Side-chain swaps in a nanobody against a STAS/SEC14 domain protein

The target is a STAS/SEC14 domain-containing protein from Hymenobacteraceae.

Target sequence: MNNKWEVCSAHSNISLEYVSEQDWFYVKWSGHIHPDDVVAAATKFLELQQEKRCPKLLNDKSEVTGEWEEANDWLEYEWMPQVEKLGLQYLALVLSRDMHDLSTAQNLQRRVSNLCQVGLFNDVPSAQEWLSSFAVPKQR

Starting nanobody, numbered sequentially along the chain: QLQLVESGGGLVQAGGSLRLSCTASGSYTFMGWFRQGPGKEREFVAVILARNGRTYYVDSVKGRFTISRDNAKNTLYLQMNSLKSEDTAVYYCAALADSDDARLYWGKGTRVTVSS

The two are predicted to dock like this:
């Protein structure tokens, strides 16, 4: 059973892992990211969500550099409505140290809060604790 | 049912150009173009946001490829210029049906082979 996938470019690597014990996806970003990398990884998640219908996503950007604000329009209008229909209910965003990342994540949070609960975190353990606080059966 | 038909692939020399087309039947929103090279996972190439026409490209094709759409013809295009051997892949278009099931549809793909 394959539970791990990668989206690679010359400057970034994004791993996606379905964590069956917690019933969440863990997405970890490495390197230097651009808005197009966010769209690439988000489209991979949408593909996987067709089967997995996972209620929780932990998005870990704690170790990356780069700006991704221009992806938020696509995420709001193309991505979030589809992944929500496929069962996503909780999105935990672990922030990088990039000075723009908080504002970009808050912008996304405001855009999509009517469809999905979005939490912002400075570290993975806090995001995991938050996601674990919700007892949500899969919508299958 | 939504069906996607790609065309325009073929054999081309490095530095050449090809134009891919994808025609959809039914109600849909085009997402974009993806490709799968030998021994690789399918990767994002270009998407176009239906709301305002904003485009996003994988870094390796920026400046060389252009995604566009013709709503009157129900067709999505990928203009590929300055082709390189690393562009060799099966190219797929993807779209979402206008339905509540959020189903992602793929074409059968069109092969592009770039020879040096």
């Amino acid at each position: 059973m394959n539970n791990k996938w990668e989206v690679c470019s010359a400057h970034s690597n994004i791993s996606l892992e379905y964590v069956s014990e917690q019933d969440w996806f863990y997405v970890k970003w490495s390197g230097h990211i651009h808005p197009d990398d966010v769209v690439a990884a988000a489209t991979k998640f949408l593909e996987l969500q067709q089967e997995k219908r996972c209620p929780k996503l932990l998005n870990d950007k704690s170790e990356v550099t780069g700006e991704w604000e221009e992806a938020n329009d696509w995420l709001e209008y193309e991505w979030m409505p589809q992944v929500e229909k496929l069962g996503l209910q909780y999105l935990a965003l672990v922030l990088s140290r990039d000075m723009h990342d908080l504002s970009t994540a808050q912008n996304l949070q405001r855009r999509v809060s009517n469809l999905c609960q979005v939490g912002l975190f400075n570290d993975v353990p806090s995001a995991q604790e938050w996601l674990s606080s919700f007892a949500v059966p899969k919508q299958r | 049912q939504l069906q996607l038909v790609e065309s325009g692939g073929g054999l081309v020399q490095a530095g050449g150009s090809l134009r891919l087309s994808c025609t959809a039947s039914g109600s849909y929103t085009f997402m974009g173009w993806f490709r799968q090279g030998p021994g690789k996972e399918r990767e994002f190439v270009a998407v176009i946001l239906a709301r305002n026409g904003r485009t996003y490209y994988v870094d390796s094709v920026k400046g060389r490829f252009t995604i566009s759409r013709d709503n009157a013809k129900n067709t999505l295009y990928l203009q590929m210029n300055s082709l390189k051997s690393e562009d060799t892949a099966v190219y797929y278009c993807a779209a979402l049906a206008d339905s509540d099931d959020a189903r992602l549809y793929w074409g059968k793909g069109t092969r592009v082979t770039v020879s040096s």

All structures and outcomes here are computed predictions, and none has been confirmed by experiment.

Trial 1. With p.Ala102Met, predicted affinity is far lower than for the starting design, which remains the running best. Binder Ala102 rests against target Gln82, Lys85 and Leu86, and its backbone hydrogen-bonds to target Gln50. The methionine variant cannot be placed reliably on the target, suggesting that a long side chain disturbs a site suited to a methyl group.

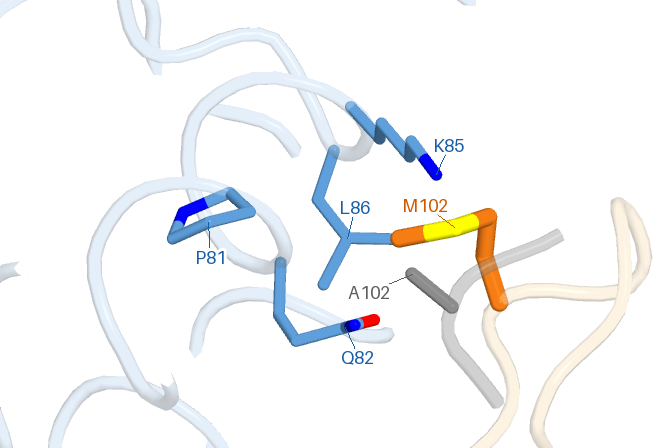
The p.Ala102Met swap, with the old side chain in gray, the new one in orange, and target Pro81, Gln82, Lys85 and Leu86 in blue. Each close-up shows one of several predicted models, with close polar atoms joined by dashes; the discussion ignores those that don't recur across predictions.

Trial 2. The swap p.Arg51Leu leaves predicted affinity essentially unchanged and is not kept. Binder Arg51 forms a salt bridge with target Asp73 and lies against target Tyr77. Leucine retains only the tyrosine contact, and binder Asn52 also loses its hydrogen bond to Asp73. These polar links appear dispensable when leucine supplies the nonpolar contact.

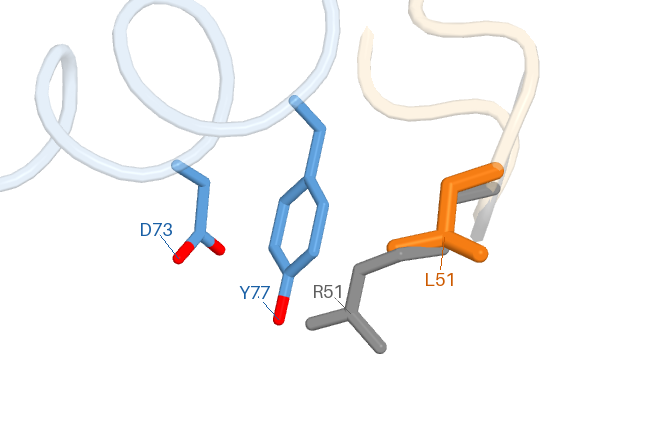
The p.Arg51Leu swap beside target Asp73 and Tyr77.

Trial 3. At the same position, p.Arg51Ala makes predicted affinity much lower. No dependable binding mode emerges to replace the one in which arginine meets target Asp73 and Tyr77. Since leucine is tolerated without a charge, the likely problem is that alanine is too short to reach the tyrosine ring.

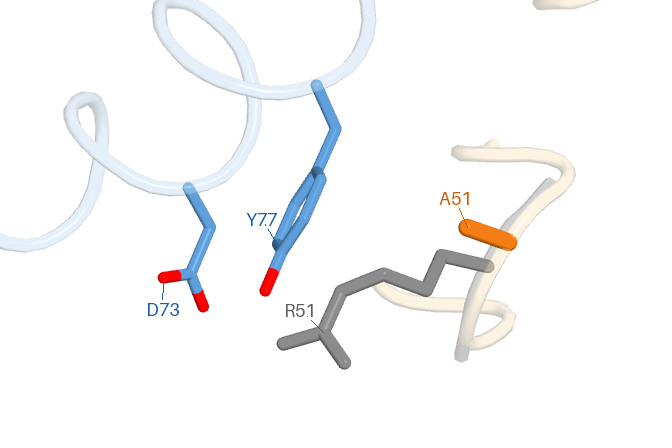
Target Asp73 and Tyr77 with the p.Arg51Ala swap.

Trial 4. For p.Ala102Tyr, predicted affinity is lower. The binder's new tyrosine still meets target Lys85, but gives up Gln82, Leu86 and the backbone hydrogen bond to Gln50. This again suggests a preference for a small residue, although size alone cannot explain why tyrosine costs less than methionine.

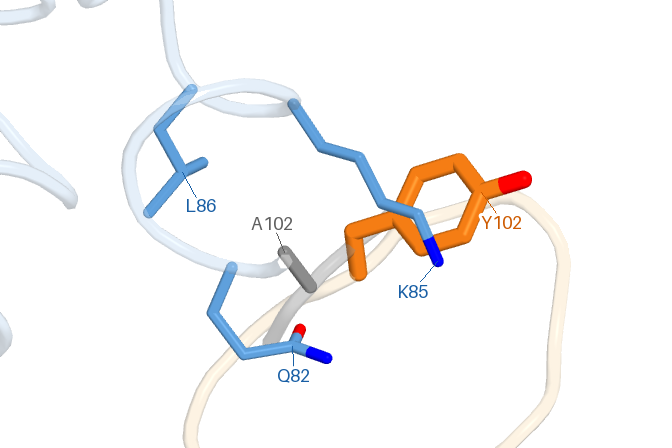
The p.Ala102Tyr swap beside target Gln82, Lys85 and Leu86.

Trial 5. The swap p.Arg103Lys gives higher predicted affinity and enters the running best. Both side chains are positively charged, and with either one binder residue 103 only grazes target Gln50. The contacts do not explain the gain.

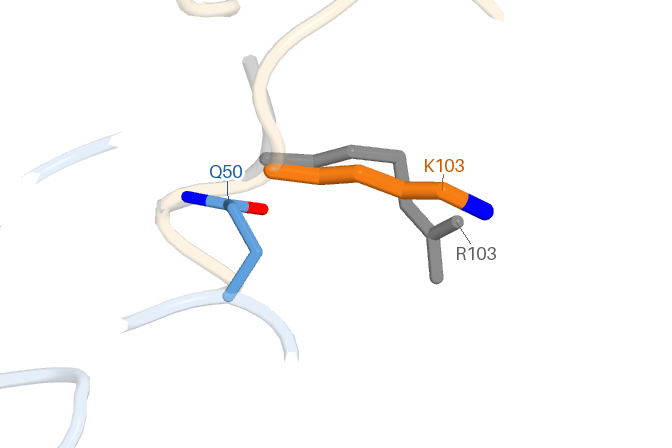
The p.Arg103Lys swap near target Gln50.

Trial 6. Adding p.Asp100Pro to the Lys103 design lowers predicted affinity. Binder residue 100 has only marginal contact with target Lys85 before and after, while binder Tyr56 gains a contact with target Pro35. Proline may restrict the binder loop unfavorably, or the lost negative charge near Lys85 may matter.

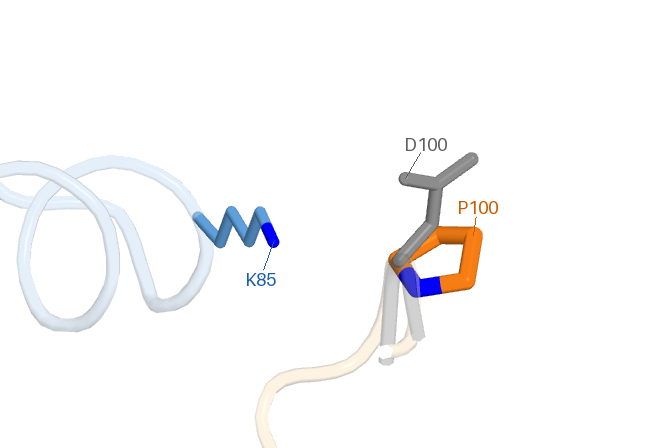
The p.Asp100Pro swap near target Lys85.

Trial 7. With p.Arg51Tyr + p.Asp100Glu, predicted affinity is far lower. Binder Tyr51 stays against target Tyr77 but lacks the salt bridge to Asp73, and binder Glu100, like the aspartate, only brushes target Lys85. Leucine loses the same bridge at no evident cost, so the aromatic ring or the longer acid may be responsible, but the two are not separated.

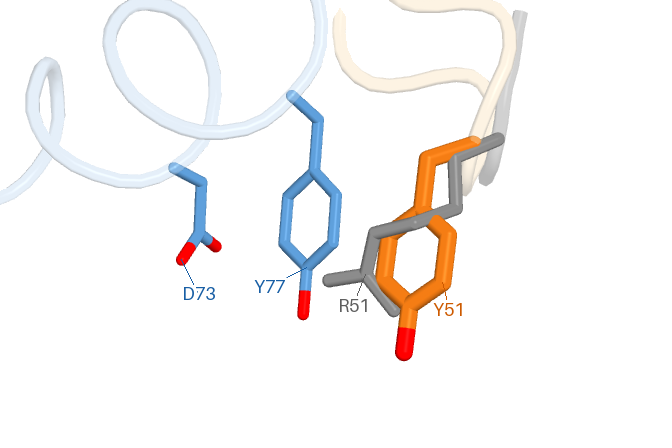
The p.Arg51Tyr swap beside target Asp73 and Tyr77.

Trial 8. The pair p.Asn52His + p.Leu104His sharply lowers predicted affinity. In the running best, binder Asn52 hydrogen-bonds to target Asp73, while binder Leu104 lies against target Glu47 and Gln50 and bonds to the latter through its backbone. The variant has no trustworthy modelled arrangement, and the loss cannot be assigned to either histidine.

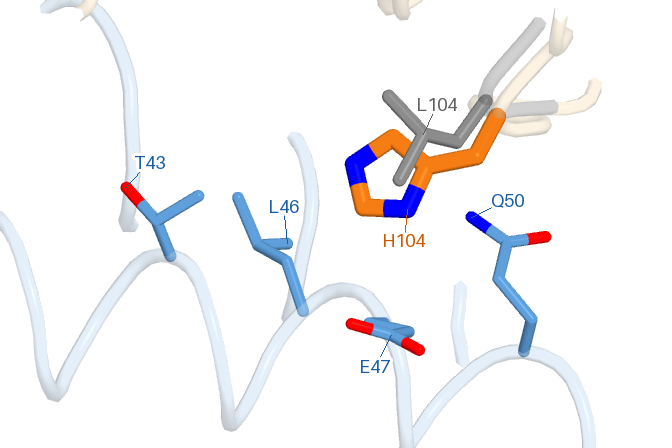
The p.Leu104His swap among target Thr43, Leu46, Glu47 and Gln50.

Trial 9. After p.Ser99Thr, predicted affinity is higher, and the running best now carries Thr99 and Lys103. Binder residue 99 scarcely reaches target Lys85 in either form, so direct contacts offer no explanation. The branched threonine might steady the binder loop.

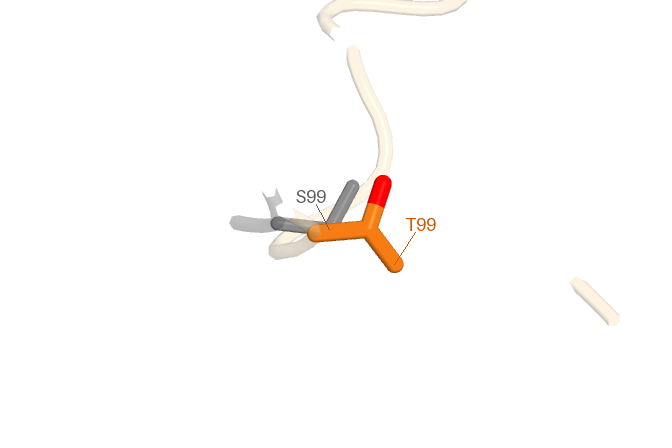
The p.Ser99Thr swap, with no target residue close enough to be drawn.

Trial 10. Combining p.Thr29Ile + p.Asp100Pro yields lower predicted affinity. Binder Thr29 hardly meets target Glu78, whereas isoleucine settles against target Gln82; binder residue 100 stays at the fringe of target Lys85. Binder Phe30 gains target Leu46, but the salt bridge from binder Glu41 to target Lys44 disappears, and binder Val47 and Leu49 leave target Trp74 and Asp73, respectively. Proline is the likelier cause, given trial 6.

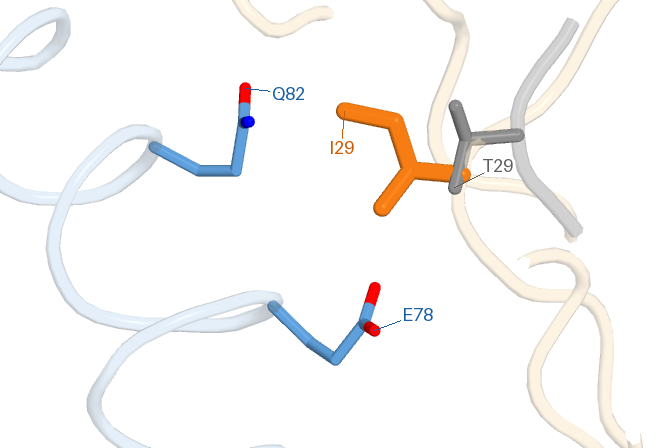
The p.Thr29Ile swap beside target Glu78 and Gln82.

Trial 11. For p.Tyr56Met + p.Lys103His, predicted affinity is much lower. Binder Tyr56 contacts target Asp36, Val39 and Trp74 and hydrogen-bonds to the backbone of Glu70; methionine keeps only Val39. Binder His103 engages more than lysine does, hydrogen-bonding to target Gln50 and Gln82 and lying against Gln82, Lys85 and Leu86. Elsewhere, binder Met31, Phe44 and Val47 gain contacts, but the links from binder Tyr57 and Lys62 to target Asp36 are lost or reduced, and the bridge to target Lys44 goes. The gains apparently fail to offset the losses, though neither swap is isolated.

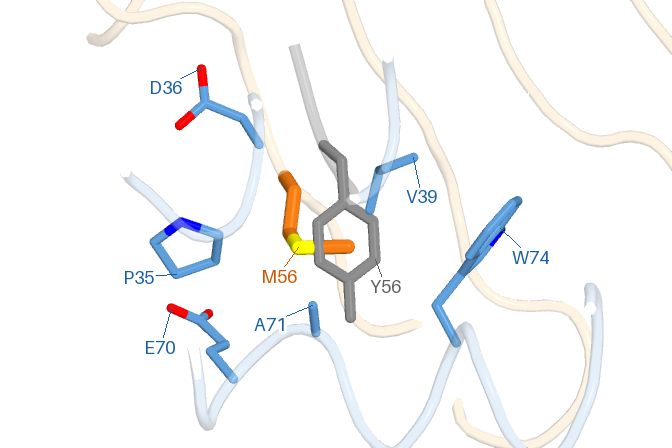
The p.Tyr56Met swap amid target residues including Asp36, Val39, Glu70 and Trp74.

Trial 12. Tried alone on the Thr99 design, p.Asp100Pro makes predicted affinity far lower. Contact with target Lys85 remains slight, and binder Val47 and Leu49 again part from target Trp74 and Asp73, suggesting that proline acts indirectly on how the binder sits. The smaller drop in trial 10 hints that binder Ile29 partly compensates.

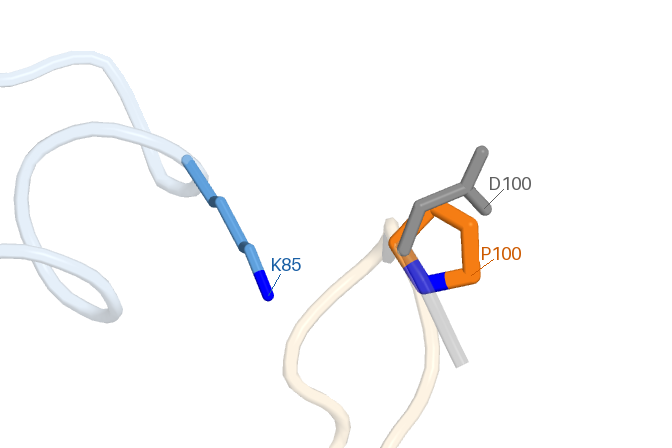
Target Lys85 with the p.Asp100Pro swap.

Trial 13. With p.Leu49Ile + p.Lys103Gln, predicted affinity is lower. Binder Ile49 keeps target Trp74 and Glu78 but not Asp73, and binder residue 103 still only skims target Gln50. Binder Phe30 gains target Leu46, and binder Asp100 forms a salt bridge with target Lys85. Meanwhile, binder Glu41, Val47 and Tyr56 lose their respective links to target Lys44, Trp74 and Glu70. Either swap could account for the decline.

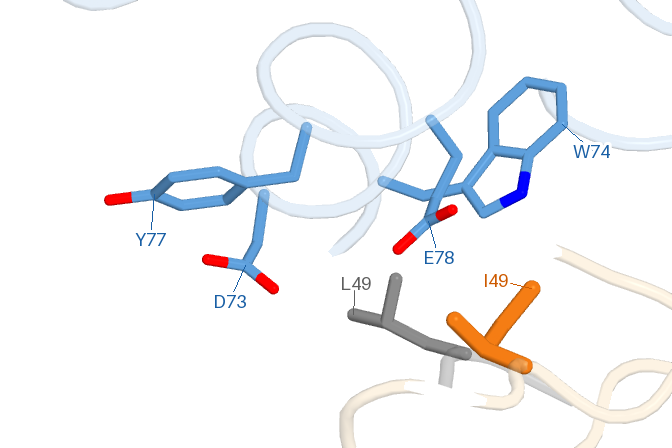
The p.Leu49Ile swap beside target Asp73, Trp74, Tyr77 and Glu78.

Trial 14. The pair p.Asn52Gly + p.Leu104Tyr leaves predicted affinity far lower. Binder Gly52 has no stable contact in place of the hydrogen bond to target Asp73, and binder Arg51 loses its bridge to that residue. Binder Tyr104 adds target Leu46 to its contacts with Glu47 and Gln50, but forfeits the backbone hydrogen bond. Because trial 2 tolerates losing both Asp73 links, the ring at 104 or the flexibility of glycine seems a more plausible cause.

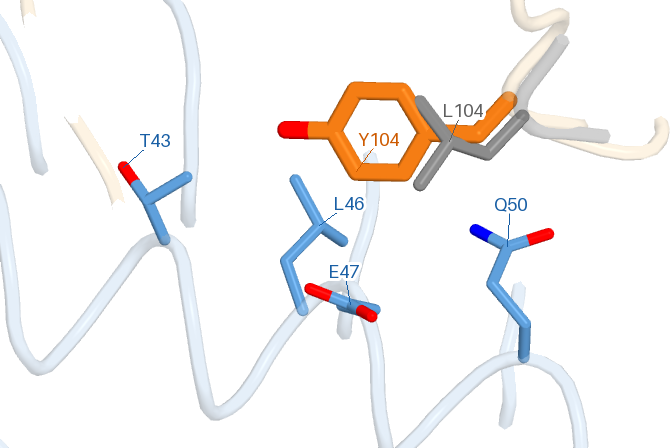
The p.Leu104Tyr swap among target Thr43, Leu46, Glu47 and Gln50.

Trial 15. On its own, p.Tyr56Arg greatly lowers predicted affinity. The variant's placement is too uncertain for contacts to be read. A flexible, charged arginine probably cannot replace the binder's flat ring against target Asp36, Val39 and Trp74, even with acidic residues nearby.

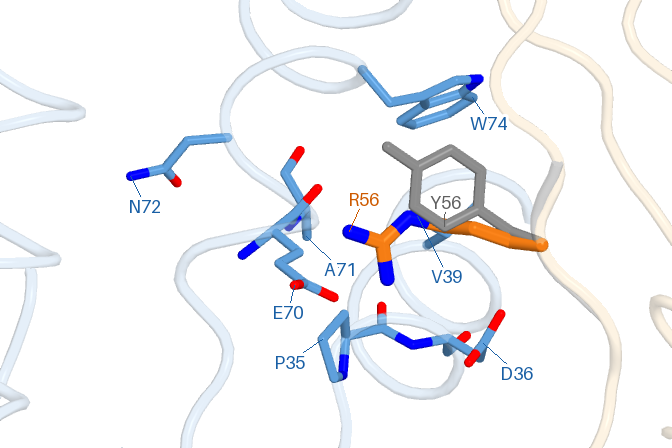
The p.Tyr56Arg variant laid onto the earlier design's pose, with target residues including Asp36, Val39, Glu70 and Trp74.

Trial 16. With p.Thr29Ile + p.Leu49Ile, predicted affinity is far higher, and both swaps join the running best. Binder Ile29 turns a glancing contact into packing against target Glu78 and Gln82, while binder Ile49 holds target Trp74 and Glu78 and releases Asp73. Binder Phe30 gains target Leu46, and binder Arg51 adds a salt bridge to target Glu78. Binder Val47 leaves target Trp74, and binder Asn52 and Tyr56 lose their hydrogen bonds. A closer nonpolar fit along the target helix plausibly outweighs these losses. Each isoleucine has appeared in an unfavorable pair and neither is tested alone, so the credit belongs to the combination.

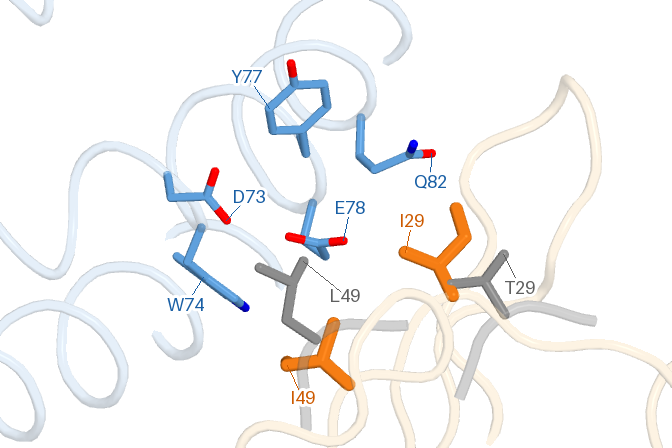
The swaps p.Thr29Ile + p.Leu49Ile beside target Asp73, Trp74, Tyr77, Glu78 and Gln82.

The overall best design carries p.Thr29Ile + p.Leu49Ile + p.Ser99Thr + p.Arg103Lys. Its interface is confidently modelled, and its predicted affinity is far higher than at the start.

Final sequence: QLQLVESGGGLVQAGGSLRLSCTASGSYIFMGWFRQGPGKEREFVAVIIARNGRTYYVDSVKGRFTISRDNAKNTLYLQMNSLKSEDTAVYYCAALADTDDAKLYWGKGTRVTVSS

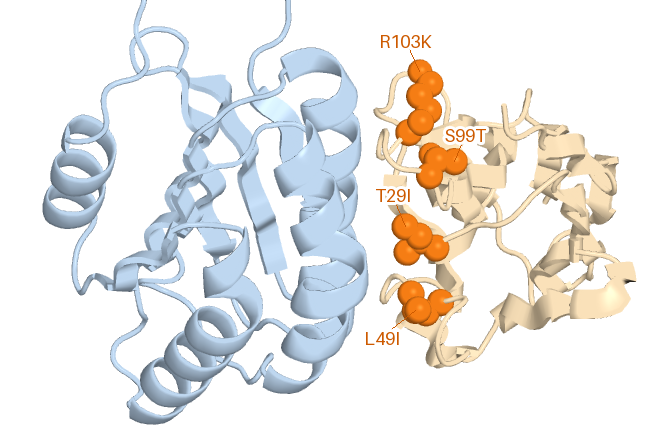
The whole final complex, with the target in pale blue, the binder in pale orange and the side chains that differ from the start as orange spheres.

The predictions favor a binder that lays nonpolar side chains along the target's helical surface at Trp74, Tyr77, Glu78 and Gln82. On the binder, this means isoleucines together at 29 and 49, and arginine or leucine at 51 to reach target Tyr77. They also favor binder Tyr56 against target Asp36 and Val39, and a small alanine at 102 against target Gln82, Lys85 and Leu86. Binder Ala102 and Leu104 both hold target Gln50 through their backbones, although Leu104 is varied only in pairs. At the binder's periphery, Thr99 and Lys103 are preferred for reasons the contacts leave open.

In the final model, binder Arg42, Arg54 and Lys62 form salt bridges with target Glu47, Glu70 and Asp36, respectively, and binder Phe30, Phe34, Phe44, Leu96 and Trp106 add packing, but no trial tests these positions. The predictions argue against methionine or tyrosine at binder position 102, alanine at 51, arginine at 56 and proline at 100.